# Antibody Fv designs against a ribosome-associated protein

Target, a ribosome-associated protein: MSIGDDMIRLGQFLKLADVVEAGSAVKEVLASGTVRVNGEVETRRGRQLRPGDEVTLPGEQLRVG

Starting Fv, numbered sequentially along each chain: VH: QVQLVQSGAEVKKPGSSVKVSCKASGGSFRNSFYSWVRQAPGQGLEWMGWILPLVGNTNYAQKFQGRVIITADESSNTAYMELNSLKSEDTAVYYCAKSILTVPLGIGGYTPDGEDIWGQGTMVTVSS VL: DIVLTQTPLSLPVSLGDQASISCRSSQSVVDKYFKSHHHWYLQKPGQSPKLLIYKISNRASGVPDRFSGSGSGTDFTLKISRVEAEDLGVYFCSQSSIEGGTTFGAGTKLELK

Modelled complex:
């Protein structure tokens, strides 16, 4: 679900990018400390992302478009 | 123009080591994953591992665990792959590669598709 | 570990033919939390591999629409509706997971009859 042109929450972004097996996995994935936003570990599913932000997972680099 | 430029070809003796470099230009280095893939003559592609330069964490294919060391130098935007205890079957072209996926946010958003960037390859020949 | 089985290993064609390449994965689910992804690469003679299709069916930038990918579970297919000379080369499927790394199929050589 898009939230307009300039923001999306990290939890929704991970589901949109289709990198988690199920939406219920988002909390566990974030708690593991393996997700970074612009190089910094992020554990909050509500972290707001804007176009140009980079989300990094082990072995996966995503850009918010 | 994002580019990955690798070091030149090498001829090595069995039992020695090789260290191949992969210099990134025209893009973000530290937040990107760099993978190493090799291809023996006439054979398919074989993934060796990846590194995230920002943290220095790596993931190695089981086959290479204990023989491969992948590192990165942020000051030179260069990733390295070192393979130890070389054998003749390690004769191959070694590639570095990176990929990035753009995820659109909504109206006017788009995916410019997956981007995939490979170095030119480095031939490593292991012979007596 | 995941094994990808490509068929056929060699696919002789005439220009203008339709072509179909199959890739079967030994496992569809590798990690409890992270999703695995299936991709296709083309390696033309003397060149580095290039991403062709990512996440089953999405064409990479610059890839013509005569290429299509499909599949689910463990079975994936690449189709070329009308083969052109620039399409010749070796096609590799791959499966990646965030924590399990990447596996490539053995390749399918698309070549002229």
């Amino acid at each position: 679900m898009s939230i307009g042109d300039d923001m999306i929450r990290l939890g929704q972004f991970l589901k949109l990018a289709d990198v988690v097996e199920a939406g219920s996995a988002v909390k566990e994935v974030l708690a593991s400390g393996t997700v970074r936003v612009n190089g910094e570990v992020e554990t909050r599913r509500g972290r707001q992302l804007r176009p140009g932000d980079e989300v990094t997972l082990p072995g996966e680099q995503l850009r918010v478009g | 123009q994002v580019q990955l430029v690798q070091s030149g070809a090498e001829v090595k003796k069995p039992g020695s080591s090789v260290k191949v470099s992969c210099k990134a230009s025209g893009g973000s280095f530290r937040n990107s994953f760099y993978s190493w893939v090799r291809q023996a003559p006439g054979q398919g592609l074989e993934w060796m591992g990846w590194i995230l330069p920002l943290v220095g964490n790596t993931n190695y294919a089981q086959k290479f665990q204990g023989r491969v060391i992948i590192t990165a130098d942020e000051s030179s935007n260069t990733a390295y792959m070192e393979l130890n205890s070389l054998k003749s079957e390690d004769t191959a072209v070694y590639y570095c590669a990176k990929s990035i996926l753009t995820v659109p946010l909504g109206i006017g958003g788009y995916t410019p598709d997956g981007e995939d960037i490979w170095g030119q390859g480095t031939m490593v020949t292991v012979s007596s | 570990d995941i094994v990808l089985t490509q068929t056929p290993l060699s696919l002789p064609v005439s220009l203008g033919d339709q072509a179909s390449i199959s890739c079967r994965s030994s496992q569809s689910v590798v990690d409890k939390y992270f999703k695995s992804h299936h991709h296709w690469y083309l390696q033309k003679p003397g060149q580095s591999p290039k991403l062709l299709i990512y996440k089953i069916s999405n064409r990479a930038s610059g890839v013509p629409d005569r290429f299509s990918g499909s599949g689910s579970g463990t079975d994936f297919t690449l189709k070329i509706s009308r083969v052109e000379a620039e399409d010749l080369g070796v096609y590799f499927c791959s499966q990646s997971s965030i924590e399990g790394g990447t596996t490539f199929g053995a390749g399918t050589k698309l070549e002229l009859k």

All structures and binding outcomes described here were computed, not measured.

## 1. VH p.Leu52Trp, VH p.Tyr110Leu and VL p.Asp31His

Together, these edits were predicted to boost binding and gave the new working design. In CDR-H2, Leu52 had packed against target Thr56 alone, whereas the broader tryptophan also reached Arg36, Leu57 and Pro58. VH 110 had no lasting contact and VL 31 only grazed target Glu21, before and after. The added packing was a plausible cause, though no edit was isolated.

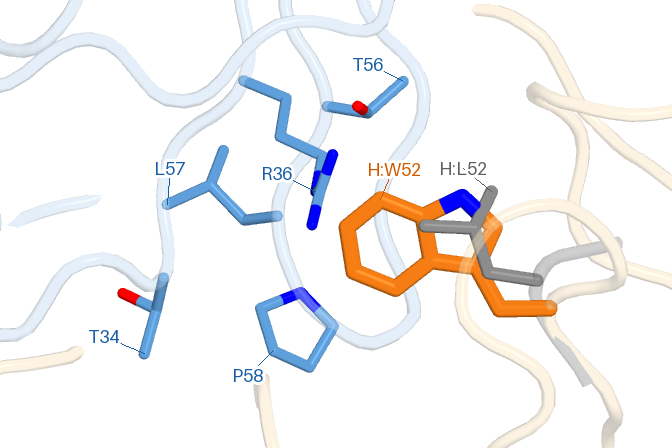
VH p.Leu52Trp near target Arg36, Thr56, Leu57 and Pro58, with the old side chain gray, the new one orange and target residues blue. Only one of the repeated predictions is pictured each time, with dashes for its possible hydrogen bonds; the text follows the consensus of the predictions, so the two can differ.

## 2. VH p.Ser99Asp and VL p.Lys32Arg

Computed binding fell sharply, and the pair was dropped. No reliable pose emerged. Ser99 in CDR-H3 had only brushed target Gln61, and Lys32 in CDR-L1 had brushed Glu21, so lost contacts hardly explained the fall. A new charge at the base of CDR-H3 may have disturbed that loop.

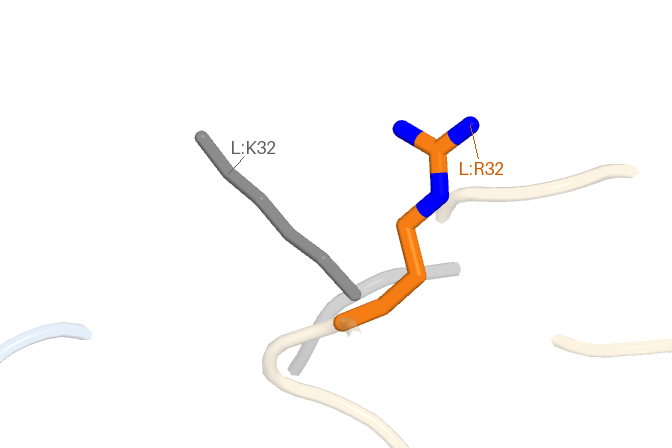
VL p.Lys32Arg, with no target residue near enough to draw.

## 3. VH p.Ile107Lys and VH p.Glu115Trp

The predicted effect was strongly negative, and neither edit was kept. The complex could not be modelled with confidence. Neither original residue had consistently touched the target, so these changes in charge and bulk may have acted through the shape of CDR-H3.

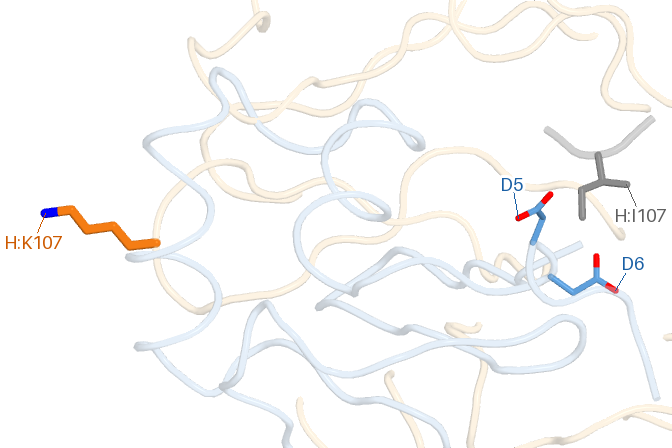
VH p.Ile107Lys laid onto the earlier design's pose, near target Asp5 and Asp6.

## 4. VL p.Lys32Arg

Alone, this edit was predicted to diminish binding and was rejected. Arginine kept the positive charge and, like lysine, only skimmed target Glu21. Elsewhere, VL Lys55 lost a salt bridge to target Glu60, though no direct cause was evident. The larger fall in design 2 probably involved VH Asp99, alone or in combination.

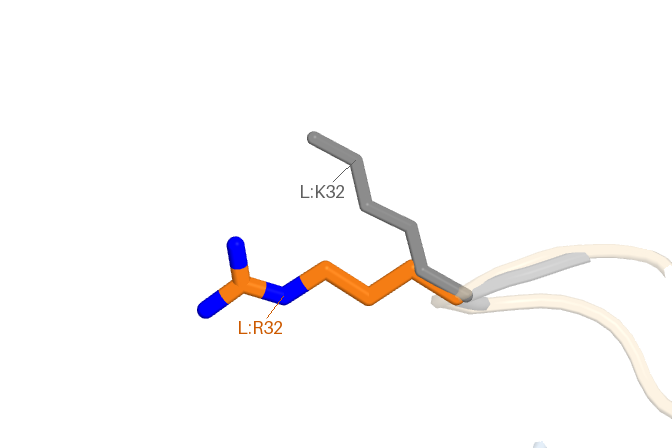
VL p.Lys32Arg, with no target residue within drawing range.

## 5. VH p.Phe33Pro, VH p.Leu105Gly and VL p.His37Tyr

Computed binding went down steeply, and the working design stood. The pose was uncertain. In CDR-H1, Phe33 had covered target Thr56 through Glu60; in CDR-H3, Leu105 had packed against Met7, Ile8, Pro51 and Val64. VL His37 had hydrogen-bonded to the backbone of target Asp18. Proline and glycine offer much less nonpolar surface and alter backbone flexibility, but any of the edits could have contributed.

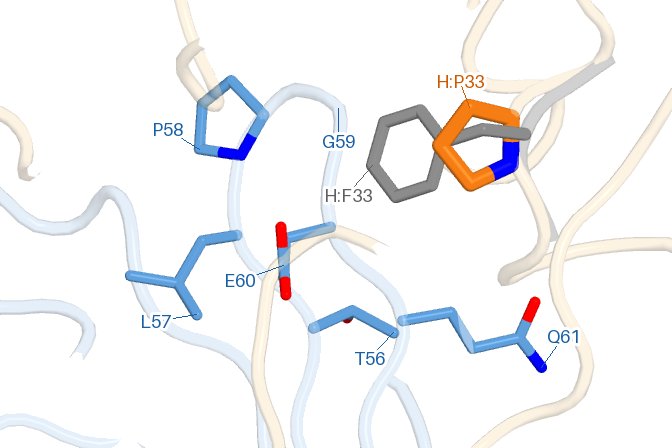
VH p.Phe33Pro laid onto the earlier design's pose, beside target Thr56 through Gln61.

## 6. VH p.Tyr34Phe and VL p.Phe34Trp

The predicted effect was positive, and both edits entered the working design. VL Phe34 in CDR-L1 had rested on target Val29 and Leu57. Tryptophan kept those partners and added Val19, Val20 and Val35, its larger ring apparently filling more of this hydrophobic patch. VH 34 made no steady target contact as either residue.

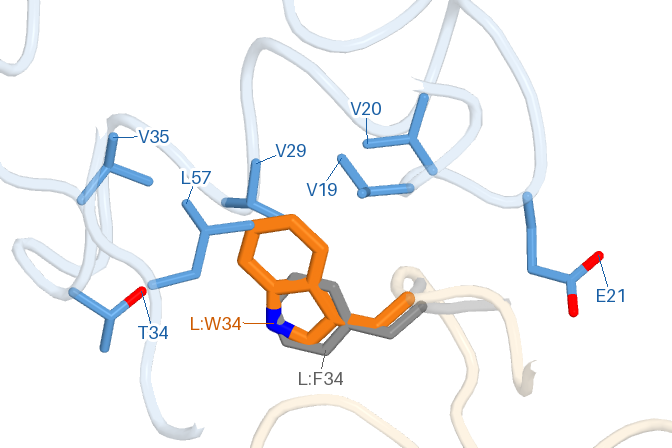
VL p.Phe34Trp among target Val19, Val20, Val29, Val35 and Leu57.

## 7. VL p.Trp34Phe

This reversal lowered computed binding, so tryptophan stayed. The smaller ring retreated to target Val29 and Leu57, and VH Phe33 also lost contact with target Thr56. Because VH Phe34 remained in place, the comparison isolated a benefit from the VL tryptophan.

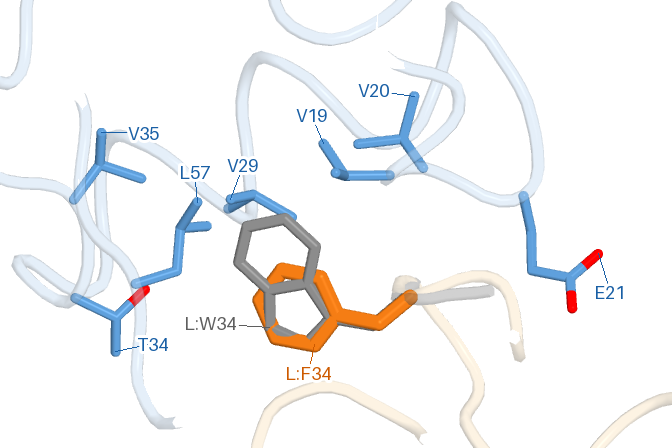
VL p.Trp34Phe among target Val19, Val20, Val29, Val35 and Leu57.

## 8. VH p.Phe33Leu, VL p.Trp34Asp and VL p.Ser36Asp

These edits were predicted to diminish binding greatly and were discarded. No dependable pose was found. Leucine removed the ring covering target Thr56 through Glu60, while aspartate at VL 34 offered a charge to a valine-rich patch. VL Ser36 had only grazed target Glu21, and an acid there might be repelled by it. The individual costs could not be separated.

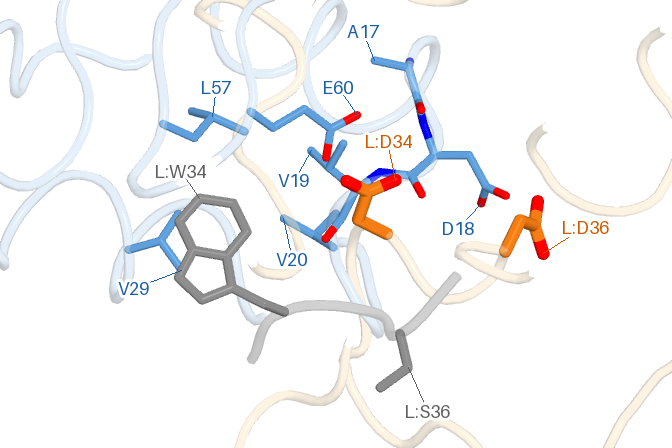
VL p.Trp34Asp and p.Ser36Asp laid onto the earlier design's pose, near target Asp18, Val19, Val20, Val29 and Leu57.

## 9. VL p.Ile98Gly

Computed binding was essentially unchanged, and the working design kept isoleucine. That CDR-L3 side chain had packed against target Val19, Leu57 and Pro58, whereas glycine just brushed Pro58 and Gly59. VL Glu99 lost a backbone hydrogen bond to target Pro58, and VL His37 gained packing on target Asp18. The isoleucine's contacts seemed dispensable.

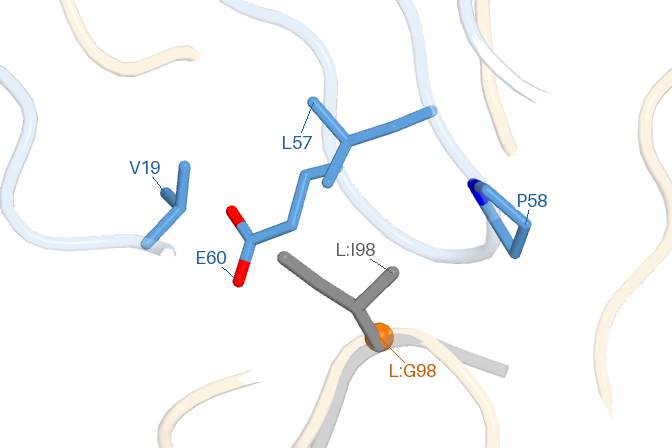
VL p.Ile98Gly near target Val19, Leu57, Pro58 and Glu60.

## 10. VH p.Trp52Phe, VH p.Leu101Phe and VL p.Ile98Gly

Computed binding went up, and all three edits were carried forward. In CDR-H3, Phe101 preserved leucine's backbone hydrogen bonds to target Gln61 and Arg63 and its packing on Leu62, while also reaching Glu60. VH Phe52 held target Arg36 and Thr56 but gave up Pro58. VL Gly98 had no lasting contact, and VL Trp34 now reached target Pro58. Since the glycine had been neutral alone, the gain probably involved one or both phenylalanines.

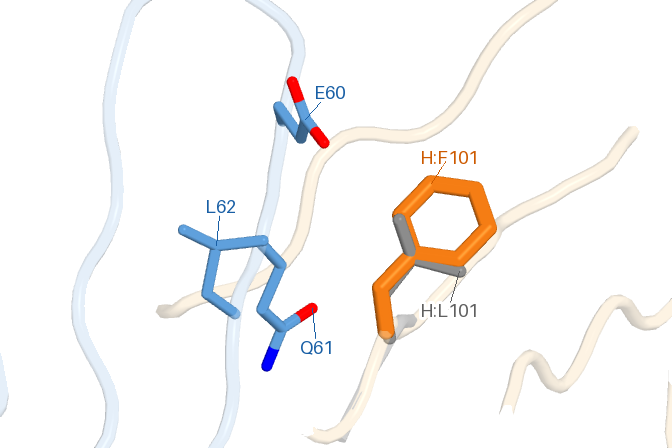
VH p.Leu101Phe beside target Glu60, Gln61 and Leu62.

## 11. VH p.Pro104Asn, VL p.Tyr33Phe and VL p.Lys35Tyr

The predicted effect was markedly negative, and the set was abandoned. Its pose could not be trusted. VL Lys35 had lain along target Asp18 through Glu21 and formed a salt bridge with Asp18, which tyrosine cannot replace. VL Tyr33, which had packed on target Ala25, Glu28 and Val29, lost only its hydroxyl. VH Pro104 had scarcely touched the target but may have stiffened CDR-H3. Lost charge and lost rigidity were both possible causes.

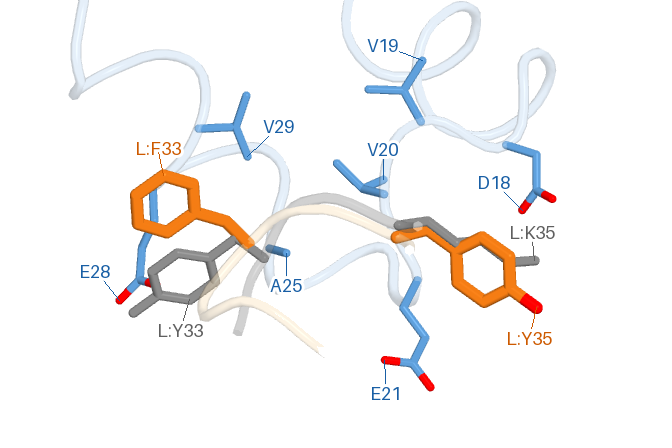
VL p.Lys35Tyr and p.Tyr33Phe near target Asp18 through Glu21, Ala25, Glu28 and Val29.

## 12. VH p.Trp50Leu, VL p.Val29His and VL p.Trp34Val

This combination was predicted to diminish binding and was not retained. Valine at VL 34 reached only target Val29, leaving most of the hydrophobic patch. In CDR-H2, Leu50 merely skimmed target Gly59, where tryptophan had packed. VL His29 made firmer contact with target Glu21 than valine had, apparently too little to offset the missing rings.

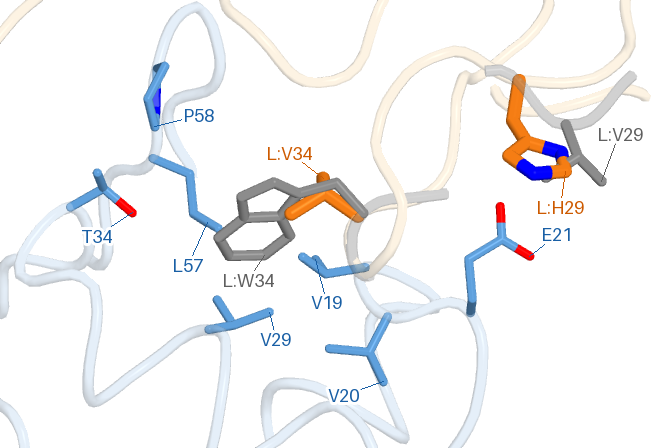
VL p.Trp34Val and p.Val29His near target Val19, Val20, Glu21, Val29, Leu57 and Pro58.

## 13. VH p.Phe52Trp and VL p.Trp34Phe

Computed binding dropped a long way, leaving the working design unchanged. VH Trp52 added target Leu57 and Pro58 to its contacts, while VL Phe34 lost Val19, Val20, Val35 and Pro58. VH Ser32 also lost its hydrogen bond to target Gln61. Wider contact at VH 52 did not compensate.

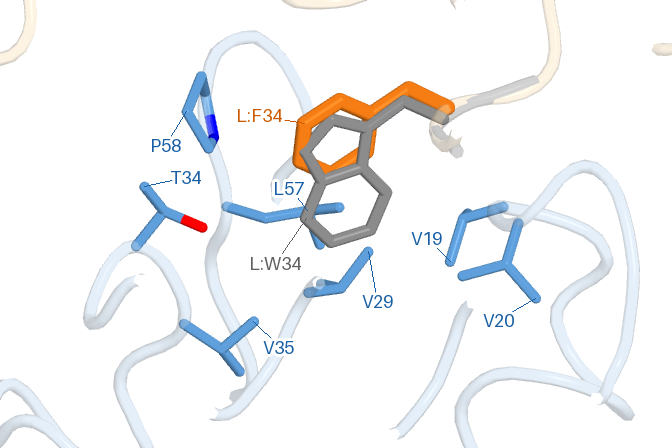
VL p.Trp34Phe near target Val19, Val20, Val29, Val35, Leu57 and Pro58.

## 14. VL p.Trp34Phe

The predicted effect was negative, and tryptophan was again retained. Phenylalanine held target Val29, Leu57 and Pro58 but missed Val19, Val20 and Val35. The loss was milder than in design 13, suggesting that VH Trp52 had added to the harm there despite touching more of the target.

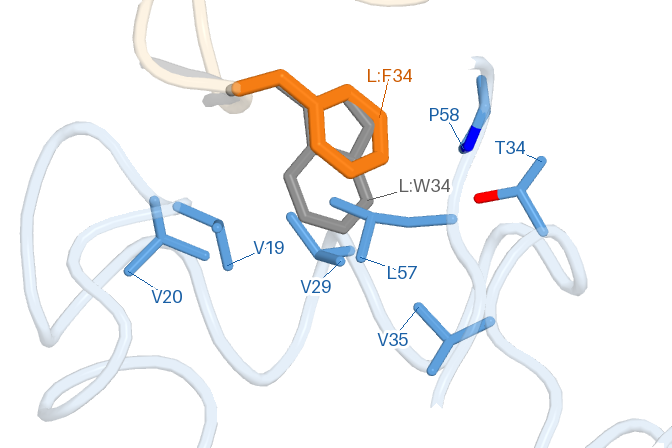
VL p.Trp34Phe beside target Val19, Val20, Val29, Val35, Leu57 and Pro58.

## 15. VH p.Gly114Leu

This edit was predicted to boost binding and joined the working design. Neither residue consistently touched the target, but elsewhere in CDR-H3, Phe101 gained target Ala17, Thr102 gained Arg63 and Leu105 regained Met7. Replacing a flexible glycine may have steadied the loop. VL Lys55 lost its salt bridge to target Glu60, which therefore seemed inessential.

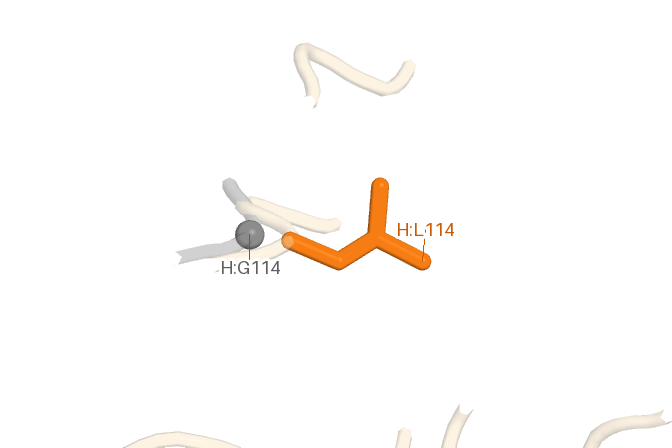
VH p.Gly114Leu, with no target residue close enough to show.

## 16. VH p.Phe33Lys, VH p.Phe52Glu and VH p.Ile100Gln

Computed binding went down substantially, and the edits were set aside. Lys33 retained only target Gly59 from the stretch phenylalanine had covered, hydrogen-bonding to its backbone. Glu52 left target Arg36 and Thr56 for packing on Pro58 and hydrogen bonds to Gly59 and Gln61. In CDR-H3, Gln100 bonded to target Glu54 but lost Arg63. The new polar bonds apparently could not repay the lost packing and the cost of shedding water.

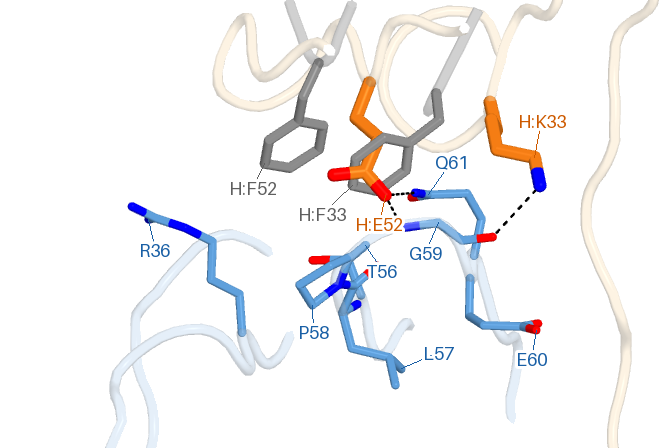
VH p.Phe33Lys and p.Phe52Glu near target Arg36 and Thr56 through Gln61.

## The resulting Fv and what the target favors

Design 15 was best overall, with a confidently modelled interface and predicted binding far above the start. It carried VH p.Tyr34Phe, p.Leu52Phe, p.Leu101Phe, p.Tyr110Leu and p.Gly114Leu, with VL p.Asp31His, p.Phe34Trp and p.Ile98Gly.

Final sequence: VH: QVQLVQSGAEVKKPGSSVKVSCKASGGSFRNSFFSWVRQAPGQGLEWMGWIFPLVGNTNYAQKFQGRVIITADESSNTAYMELNSLKSEDTAVYYCAKSIFTVPLGIGGLTPDLEDIWGQGTMVTVSS VL: DIVLTQTPLSLPVSLGDQASISCRSSQSVVHKYWKSHHHWYLQKPGQSPKLLIYKISNRASGVPDRFSGSGSGTDFTLKISRVEAEDLGVYFCSQSSGEGGTTFGAGTKLELK

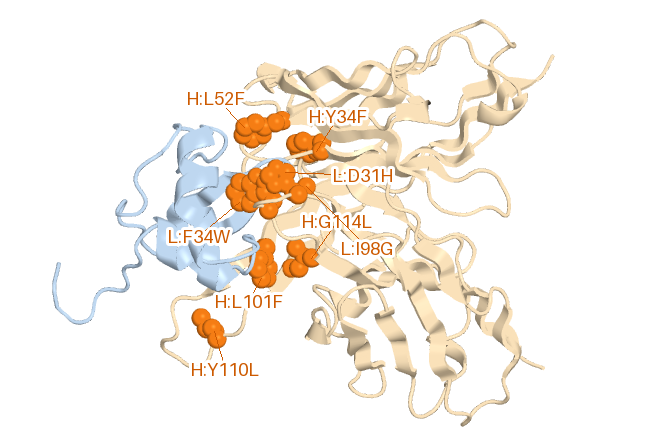
The whole final complex, with the target pale blue, the binder pale orange and side chains that differ from the start as orange spheres.

The predictions most clearly favored tryptophan at VL 34, spanning target Val19, Val20, Val29, Val35, Leu57 and Pro58. Every smaller replacement came with weaker computed binding. Its neighbors completed that side: VL Tyr33 lay against the target helix at Ala25, Glu28 and Val29, and VL Lys35 supplied a positive charge to target Asp18.

The favored CDR-H3 paired backbone to backbone with the target strand at Gln61, Arg63 and Gly65, with hydrophobic side chains at VH 101, 103 and 105. Leucine was preferred to glycine at VH 114, away from the target. Aromatic rings at VH 33, 50 and 52 covered target Thr56 through Glu60 and Arg36, with phenylalanine apparently sufficient at 52. These rings were never varied singly, so their individual value was less certain. VL 98 needed no side chain.

The predictions disfavored arginine at VL 32, combinations that traded nonpolar packing for charged or polar groups, and those that added charge to CDR-H3, even at positions with little or no target contact.